The target is a DNA-binding MarR family transcriptional regulator from Frisingicoccus.

Target sequence: MDKKFLPCVCMSARRAANALTAYYDKMFGPLKITVTQFSLMINIKSAGTTNITDLTRVVKLDKSTLTRTLAPLVEAGYIYSERGQNRREVLLSLTEKGQQKMAEAFPIWRKMQQEMIELLGGEQEAEKFVDTLIRLQELKQR

Starting minibinder: MSPAEVRARGRRYERQFERARKAGNKEEIERVLRAMRRLMRENQGNEPLYYELLIIYFRALYYLLKDQ

This is the structural model for those sequences.
Amino acid sequence: MDKKFLPCVCMSARRAANALTAYYDKMFGPLKITVTQFSLMINIKSAGTTNITDLTRVVKLDKSTLTRTLAPLVEAGYIYSERGQNRREVLLSLTEKGQQKMAEAFPIWRKMQQEMIELLGGEQEAEKFVDTLIRLQELKQR
Amino acid sequence: MSPAEVRARGRRYERQFERARKAGNKEEIERVLRAMRRLMRENQGNEPLYYELLIIYFRALYYLLKDQ
């Protein structure tokens, strides 16, 4: 009888992330936004005003990927983008249209979060799961 | 608690979080984040208030991640 081995942690996490992304994107589909776009907008909303440099750190995307991902949101009129004082940075904030889009997205996000909590076995287990994912992100600083 | 008291508690947690973050106190950061989540859960029946608390929580996460 073979001993059980831990499945590959990296591949297991990748499969889980892909499935979560696909599910959240499906649920956000009627609003015509993705979970990545929701994540960008909630972080901009929470900061009030942010910039590209700070946002890359928060969302863990390189600058070129972030810029390309922001472009449709600026085009749709959800994000206001302007040069900062002395033209040293690009400032980002939500427009009124972006605030309304987030108000529409919030109930959908809450429902999905509650579904994930139940899937994971309750709030305590869900918190442990998210804490574990956060610890894994610390690998980037090694 | 009244909505005003809940808002005051949320602001106190935000200040506690900021101090813990600046001190690099990971244990206190985790404790305060759990307290914020508990406050949101206790107020989920008041949707406008829940949304205000949720933004406070996401702002804490934003700053935690911004400086890492």

Every structure and every effect on binding described here is a computer prediction, and none has been measured.

The first design swaps K to S at position 66, in the binder's third helix, where the lysine lies against the target's D54. Compared with the starting sequence, our working design for now, the predicted outcome is a loss. The serine still touches D54, and the binder's E47 picks up the target's P107. Probably a short, neutral side chain is a poor substitute for a long, positive one beside an aspartate.

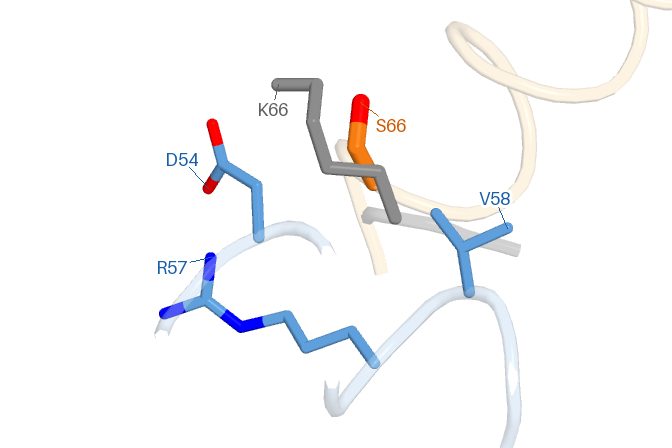
K to S at position 66 with the target's D54, R57 and V58, showing the old side chain in gray, the new one in orange and target residues in blue. Only one of the repeated predictions is pictured each time, with dashes for its possible hydrogen bonds; a bond that most other predictions lack is treated as absent in the text.

Next come two swaps in the second helix, K to L at position 26 and R to E at position 34. K26 has no steady partner, and R34 only grazes the target's E127. This binder is predicted to engage the target far less tightly than the working design does. No reliable bound arrangement emerges, so there are no new contacts to read. Removing positive charge and adding a carboxylate near E127 could be repulsive, but I can't separate the two swaps.

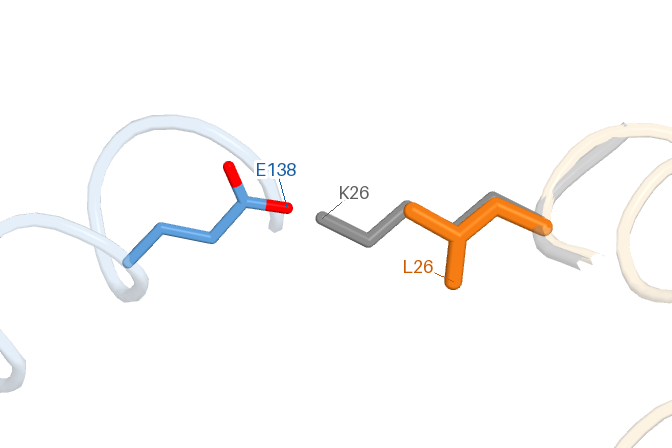
K to L at position 26 with the target's E138, the variant superimposed on the earlier design's pose.

Now we pair R to K at position 41 with Y to S at position 62. R41, in the second helix, forms a salt bridge with the target's E123. Y62, in the third, rests on the target's A47, T50 and V58 and hydrogen-bonds to T50. Against the working design, this variant loses heavily on predicted affinity, and its placement on the target becomes uncertain. I suspect the serine, since it gives up a whole ring while lysine keeps the charge, but either could contribute.

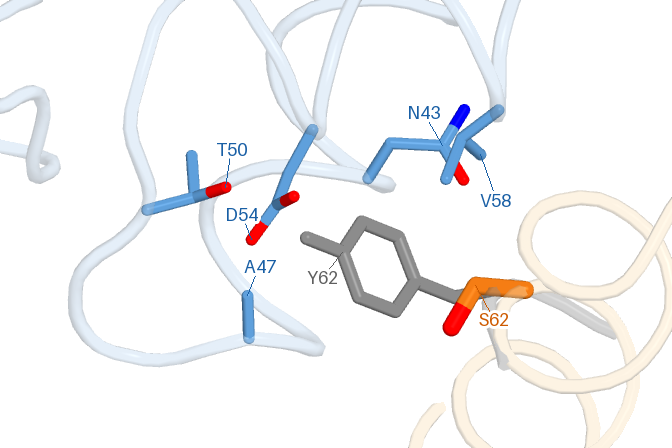
Y to S at position 62 with the target's N43, A47, T50, D54 and V58.

Another design changes Y to I at position 62, along with R to H at position 59, where the arginine leans on the target's S46. Together they are expected to lower affinity sharply. Again the complex cannot be placed with confidence. Isoleucine is hydrophobic but lacks tyrosine's flat ring and hydroxyl, and histidine is shorter than arginine and mostly uncharged. Both results at position 62 fit a need for tyrosine, though neither isolates it.

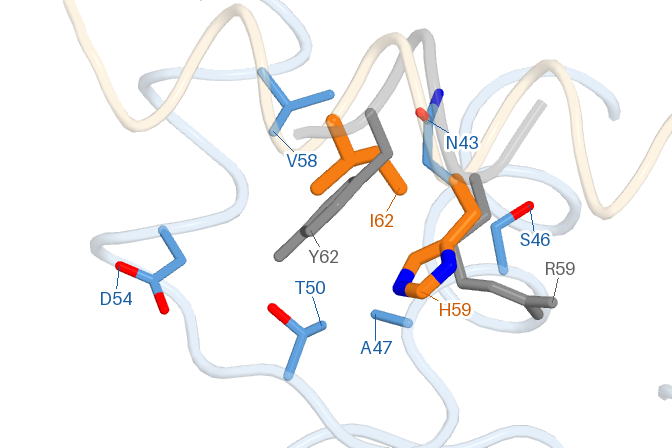
Y to I at position 62 and R to H at position 59 with the target's N43, S46, A47, T50, D54 and V58.

L to P at position 54 replaces a leucine in the middle of the third helix that sits against the target's F106 and W109. This swap severely impairs predicted binding, leaving no dependable docked structure. Proline cannot donate a backbone hydrogen bond, so it likely distorts the helix as well as removing the leucine's hydrophobic contact.

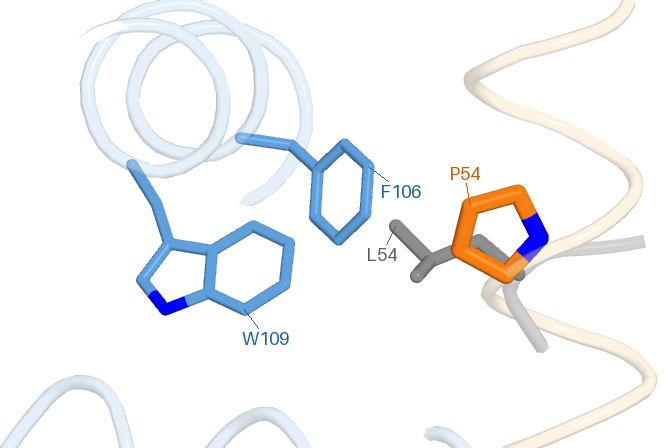
L to P at position 54 with the target's F106 and W109.

At the binder's C-terminus we have Q to H at position 68, where the glutamine just brushes the target's K60 and Q141. The computed outcome, relative to the working design, is a wash. The histidine makes only a glancing contact with K60, which suggests that this end of the chain contributes little with either residue.

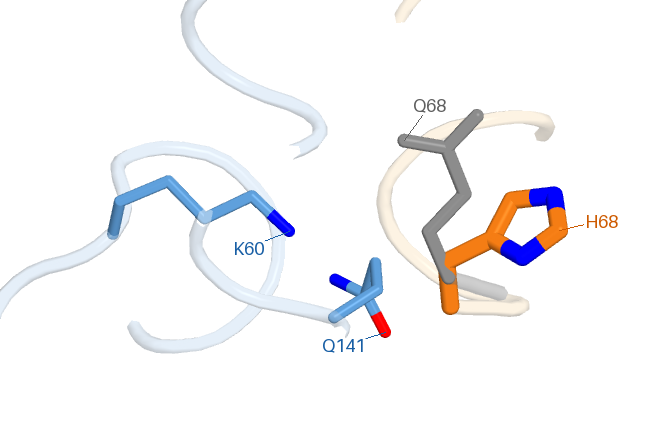
Q to H at position 68 with the target's K60 and Q141.

Back in the third helix, Y to D at position 51 replaces a ring that lies against the target's K45 and F106. The resulting binder is predicted to hold the target more tightly than the working design does. The aspartate loses K45, still touches F106 and forms a salt bridge with the target's R110. The binder's E47 now also packs against R110, and its I55 reaches F106. A carboxylate in this positively charged neighborhood seems to be worth more than the ring was. The working design now carries D51.

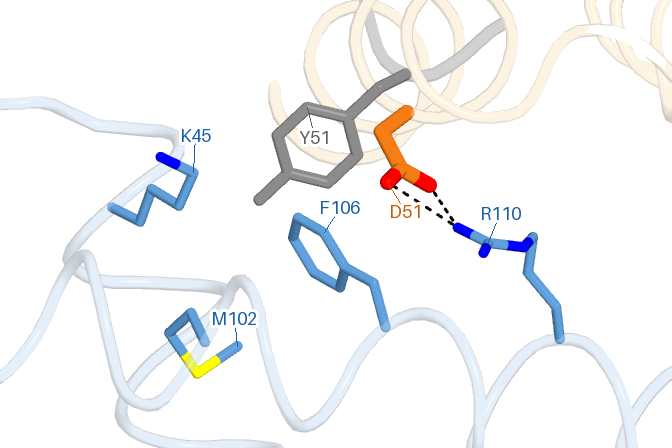
Y to D at position 51 with the target's K45, M102, F106 and R110.

On that background come E to R at position 30 and L to N at position 65. E30, in the second helix, has no lasting target contact, while L65, in the third, touches the target's V58. This variant beats the working design on predicted affinity. R30 lies along the target's I134 and R135 and forms a salt bridge with E138, despite the like charge of R135 nearby. N65 keeps V58 and adds a hydrogen bond involving the backbone to the target's K60.

The binder's K26, R34 and R37 also settle against the target's E138, D131 and V130, respectively, while its I55 lets go of F106. The charge reversal plausibly draws the second helix onto this acidic stretch, though the asparagine may share the credit. Both swaps join D51 in the working design.

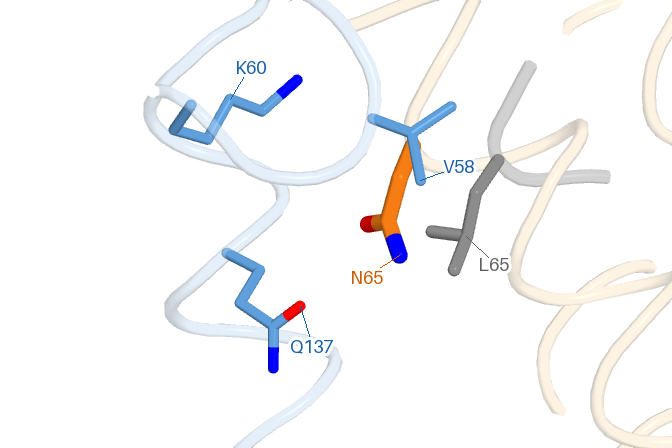
L to N at position 65 with the target's V58, K60 and Q137.

The next design combines E to A at position 47 with K to N at position 66, both in the third helix. At this point E47 has a salt bridge to the target's R110, and K66 has one to D54 while also touching V58. The pair is expected to cut affinity substantially. The alanine hardly reaches R110. The asparagine stays against D54 and V58 and hydrogen-bonds to the target's R57, but neither salt bridge survives. Losing those charge pairs is the likely cost, though this design cannot apportion it.

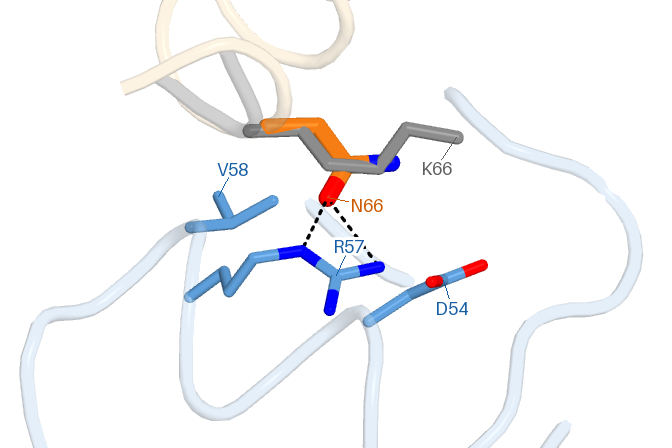
K to N at position 66 with the target's D54, R57 and V58.

L to F at position 54 puts a larger residue where the leucine meets the target's F106 and W109. This impairs modelled binding. The phenylalanine keeps both partners and adds the target's I42, but the binder's F58 loses W109 and picks up N43. I read this as crowding, with the new ring disturbing its neighbor. With the proline result, it suggests the site favors a helix-forming side chain of about leucine's size.

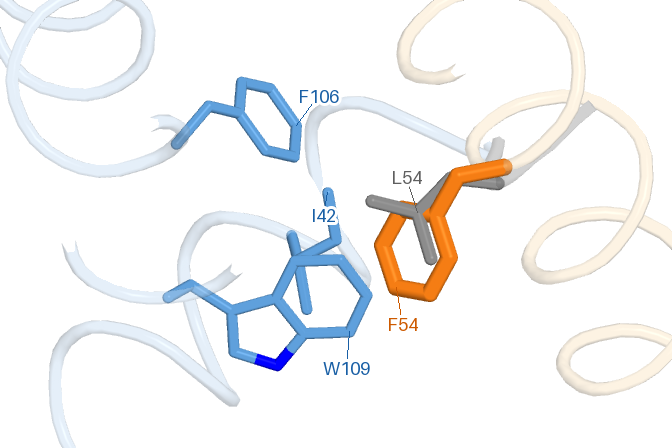
L to F at position 54 with the target's I42, F106 and W109.

That neighbor changes next, with F to T at position 58, removing a ring that contacts the target's I42 and W109. The predicted result is neither a gain nor a loss. The threonine gives up W109 and touches I42, N43 and S46. Meanwhile the binder's L54 and I55 reach I42, and I55 also meets S46. This repacking may make up for the missing ring. The working design keeps F58.

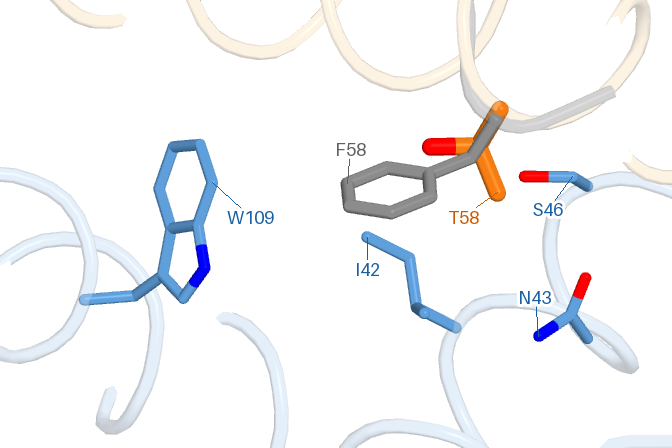
F to T at position 58 with the target's I42, N43, S46 and W109.

V to T at position 32 alters a second-helix residue with no persistent target contact. This binder is predicted to engage the target about as tightly as the working design does. The threonine finds no steady partner either, and its similar shape presumably leaves the helix undisturbed.

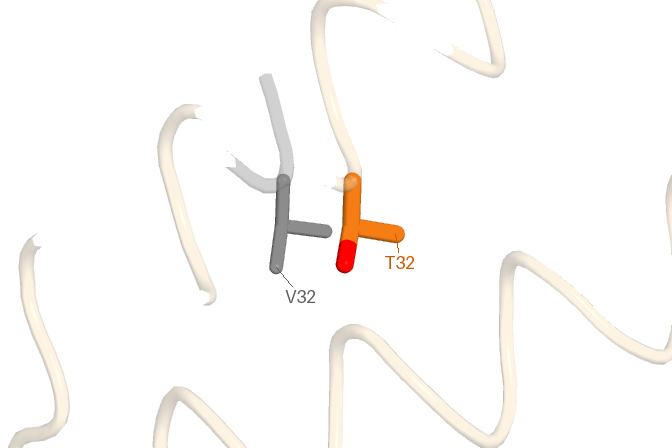
V to T at position 32, with no target residue near enough to draw.

With R to Y at position 59, we replace an arginine that now both touches the target's S46 and hydrogen-bonds to its backbone. The variant falls far behind the working design on computed affinity. The tyrosine scarcely meets S46, and the hydrogen bond is gone. Over on the second helix, K26 loses the target's E138 and R30 loses I134. Arginine's reach and hydrogen bonding may help seat the whole binder, which would also fit the earlier design containing histidine here.

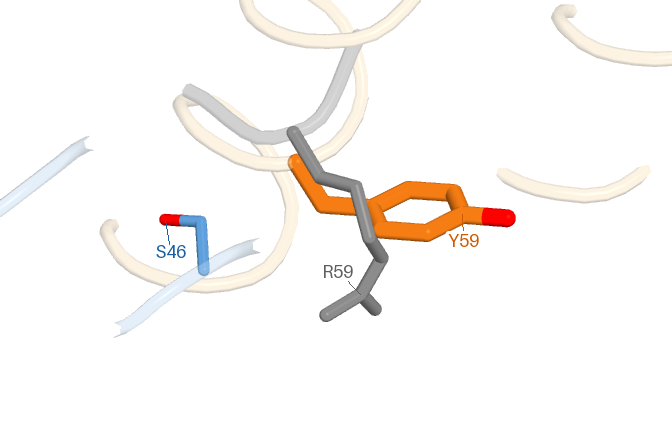
R to Y at position 59 with the target's S46.

K to Y at position 66 takes the lysine away from the target's D54 and V58, this time for an aromatic residue. The swap is expected to reduce affinity greatly. The tyrosine touches D54, R57 and V58 and hydrogen-bonds to R57, but cannot form the salt bridge. The binder's I55 regains F106, while its K26, R30 and Y50 lose the target's E138, R135 and W109, respectively. Serine, asparagine and tyrosine all lack positive charge, so that is probably what this position needs.

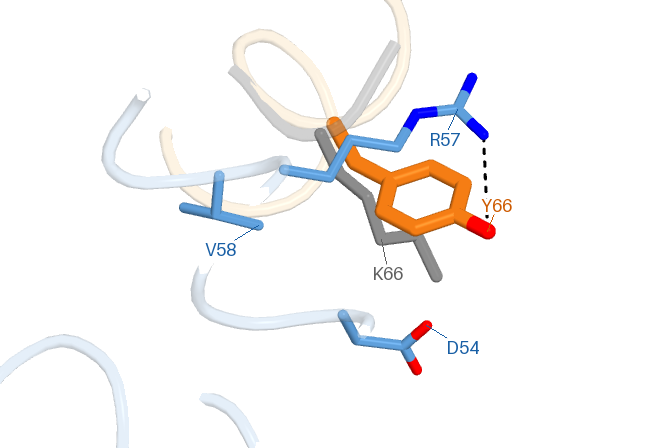
K to Y at position 66 with the target's D54, R57 and V58.

We then combine I to V at position 55 with F to T at position 58. The isoleucine rests on the target's K45, and the phenylalanine on I42 and W109. The combination weakens predicted binding. V55 keeps K45 and adds S46, with a backbone hydrogen bond. T58 meets I42, N43 and S46, and the binder's L54 reaches I42, but its K66 loses the salt bridge to D54. Since T58 alone was tolerated, shrinking its neighbor too may leave the helix unable to compensate.

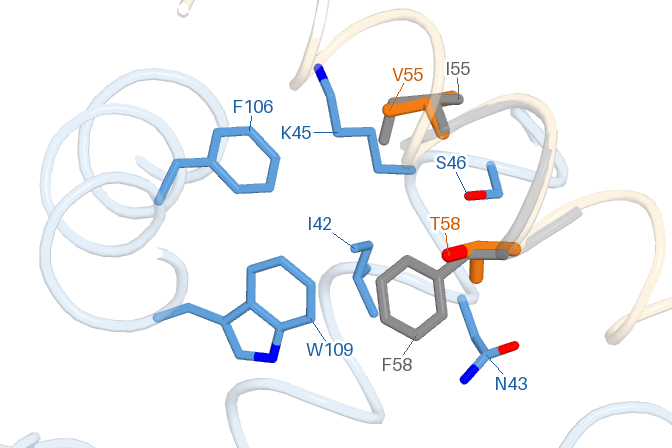
F to T at position 58 and I to V at position 55 with the target's I42, N43, K45, S46, F106 and W109.

Another design pairs F to T at position 58, again removing the ring from I42 and W109, with R to Q at position 9, a first-helix site with no regular target contact. The predicted outcome is essentially a draw with the working design. Q9 stays off the interface, and T58 and its neighbors repack just as they did with that swap alone, so position 9 appears to matter little.

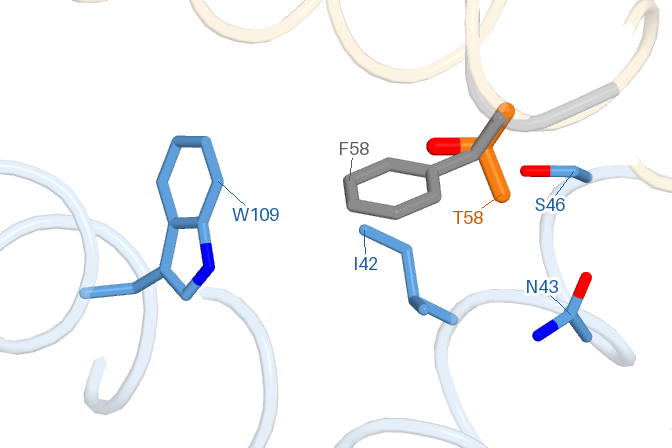
F to T at position 58 with the target's I42, N43, S46 and W109.

E to P at position 47 comes with I to V at position 55. The glutamate pairs with the target's R110, and the isoleucine touches K45. This binder is expected to hold the target about as tightly as the working design does. The valine keeps K45, while the proline has almost no contact with R110. Proline is generally easier to accommodate at the start of a helix, as here, and D51 may be enough to satisfy R110. That points toward position 66 as the larger problem in the earlier design that changed both E47 and K66.

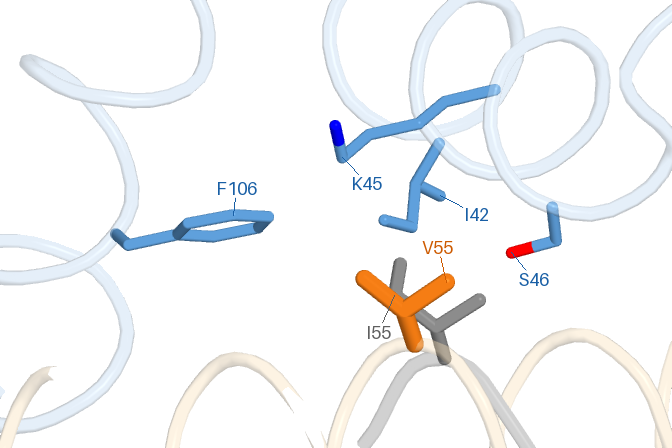
I to V at position 55 with the target's I42, K45, S46 and F106.

The best design overall carries Y to D at position 51, E to R at position 30 and L to N at position 65. It is predicted to bind far better than the starting sequence, with a confidently modelled interface.

Final sequence: MSPAEVRARGRRYERQFERARKAGNKEEIRRVLRAMRRLMRENQGNEPLYDELLIIYFRALYYLNKDQ

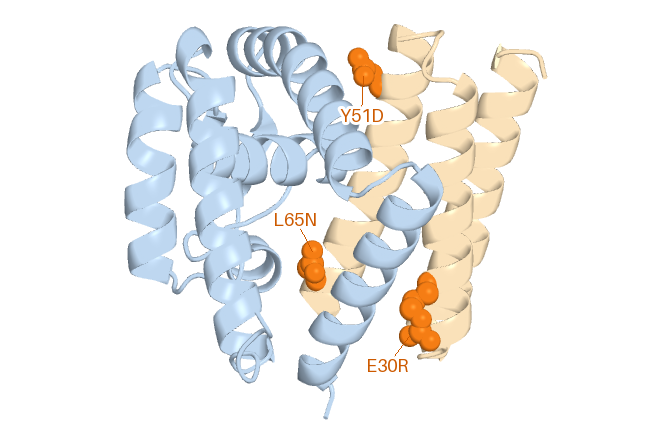
The final complex, with the target in pale blue, the binder in pale orange and the side chains that differ from the start as orange spheres.

The predictions favor a binder whose second helix presents long, positive side chains to the target's acidic stretch. R30 pairs with E138, R34 with D131, R37 with E127 and D131, and R41 with E123 and E127, while K26 rests on E138 and Q141. Acidic residues on this face look best avoided.

On the third helix, the predictions favor aspartate at position 51 for the target's R110, leucine at 54 against F106 and W109, arginine at 59 for the backbone of S46, and lysine at 66 for D54. Tyrosine at 62, over A47, T50 and V58, and asparagine at 65, beside K60, are worth keeping, although neither was changed alone. Positions 9, 32 and 68 tolerate the swaps tried, and there is some freedom at 47, 55 and 58. The predictions argue against shrinking 55 and 58 together, putting proline or a bulky ring at 54, and trading the positive side chains at 59 or 66 for neutral ones, even when the replacement makes new contacts.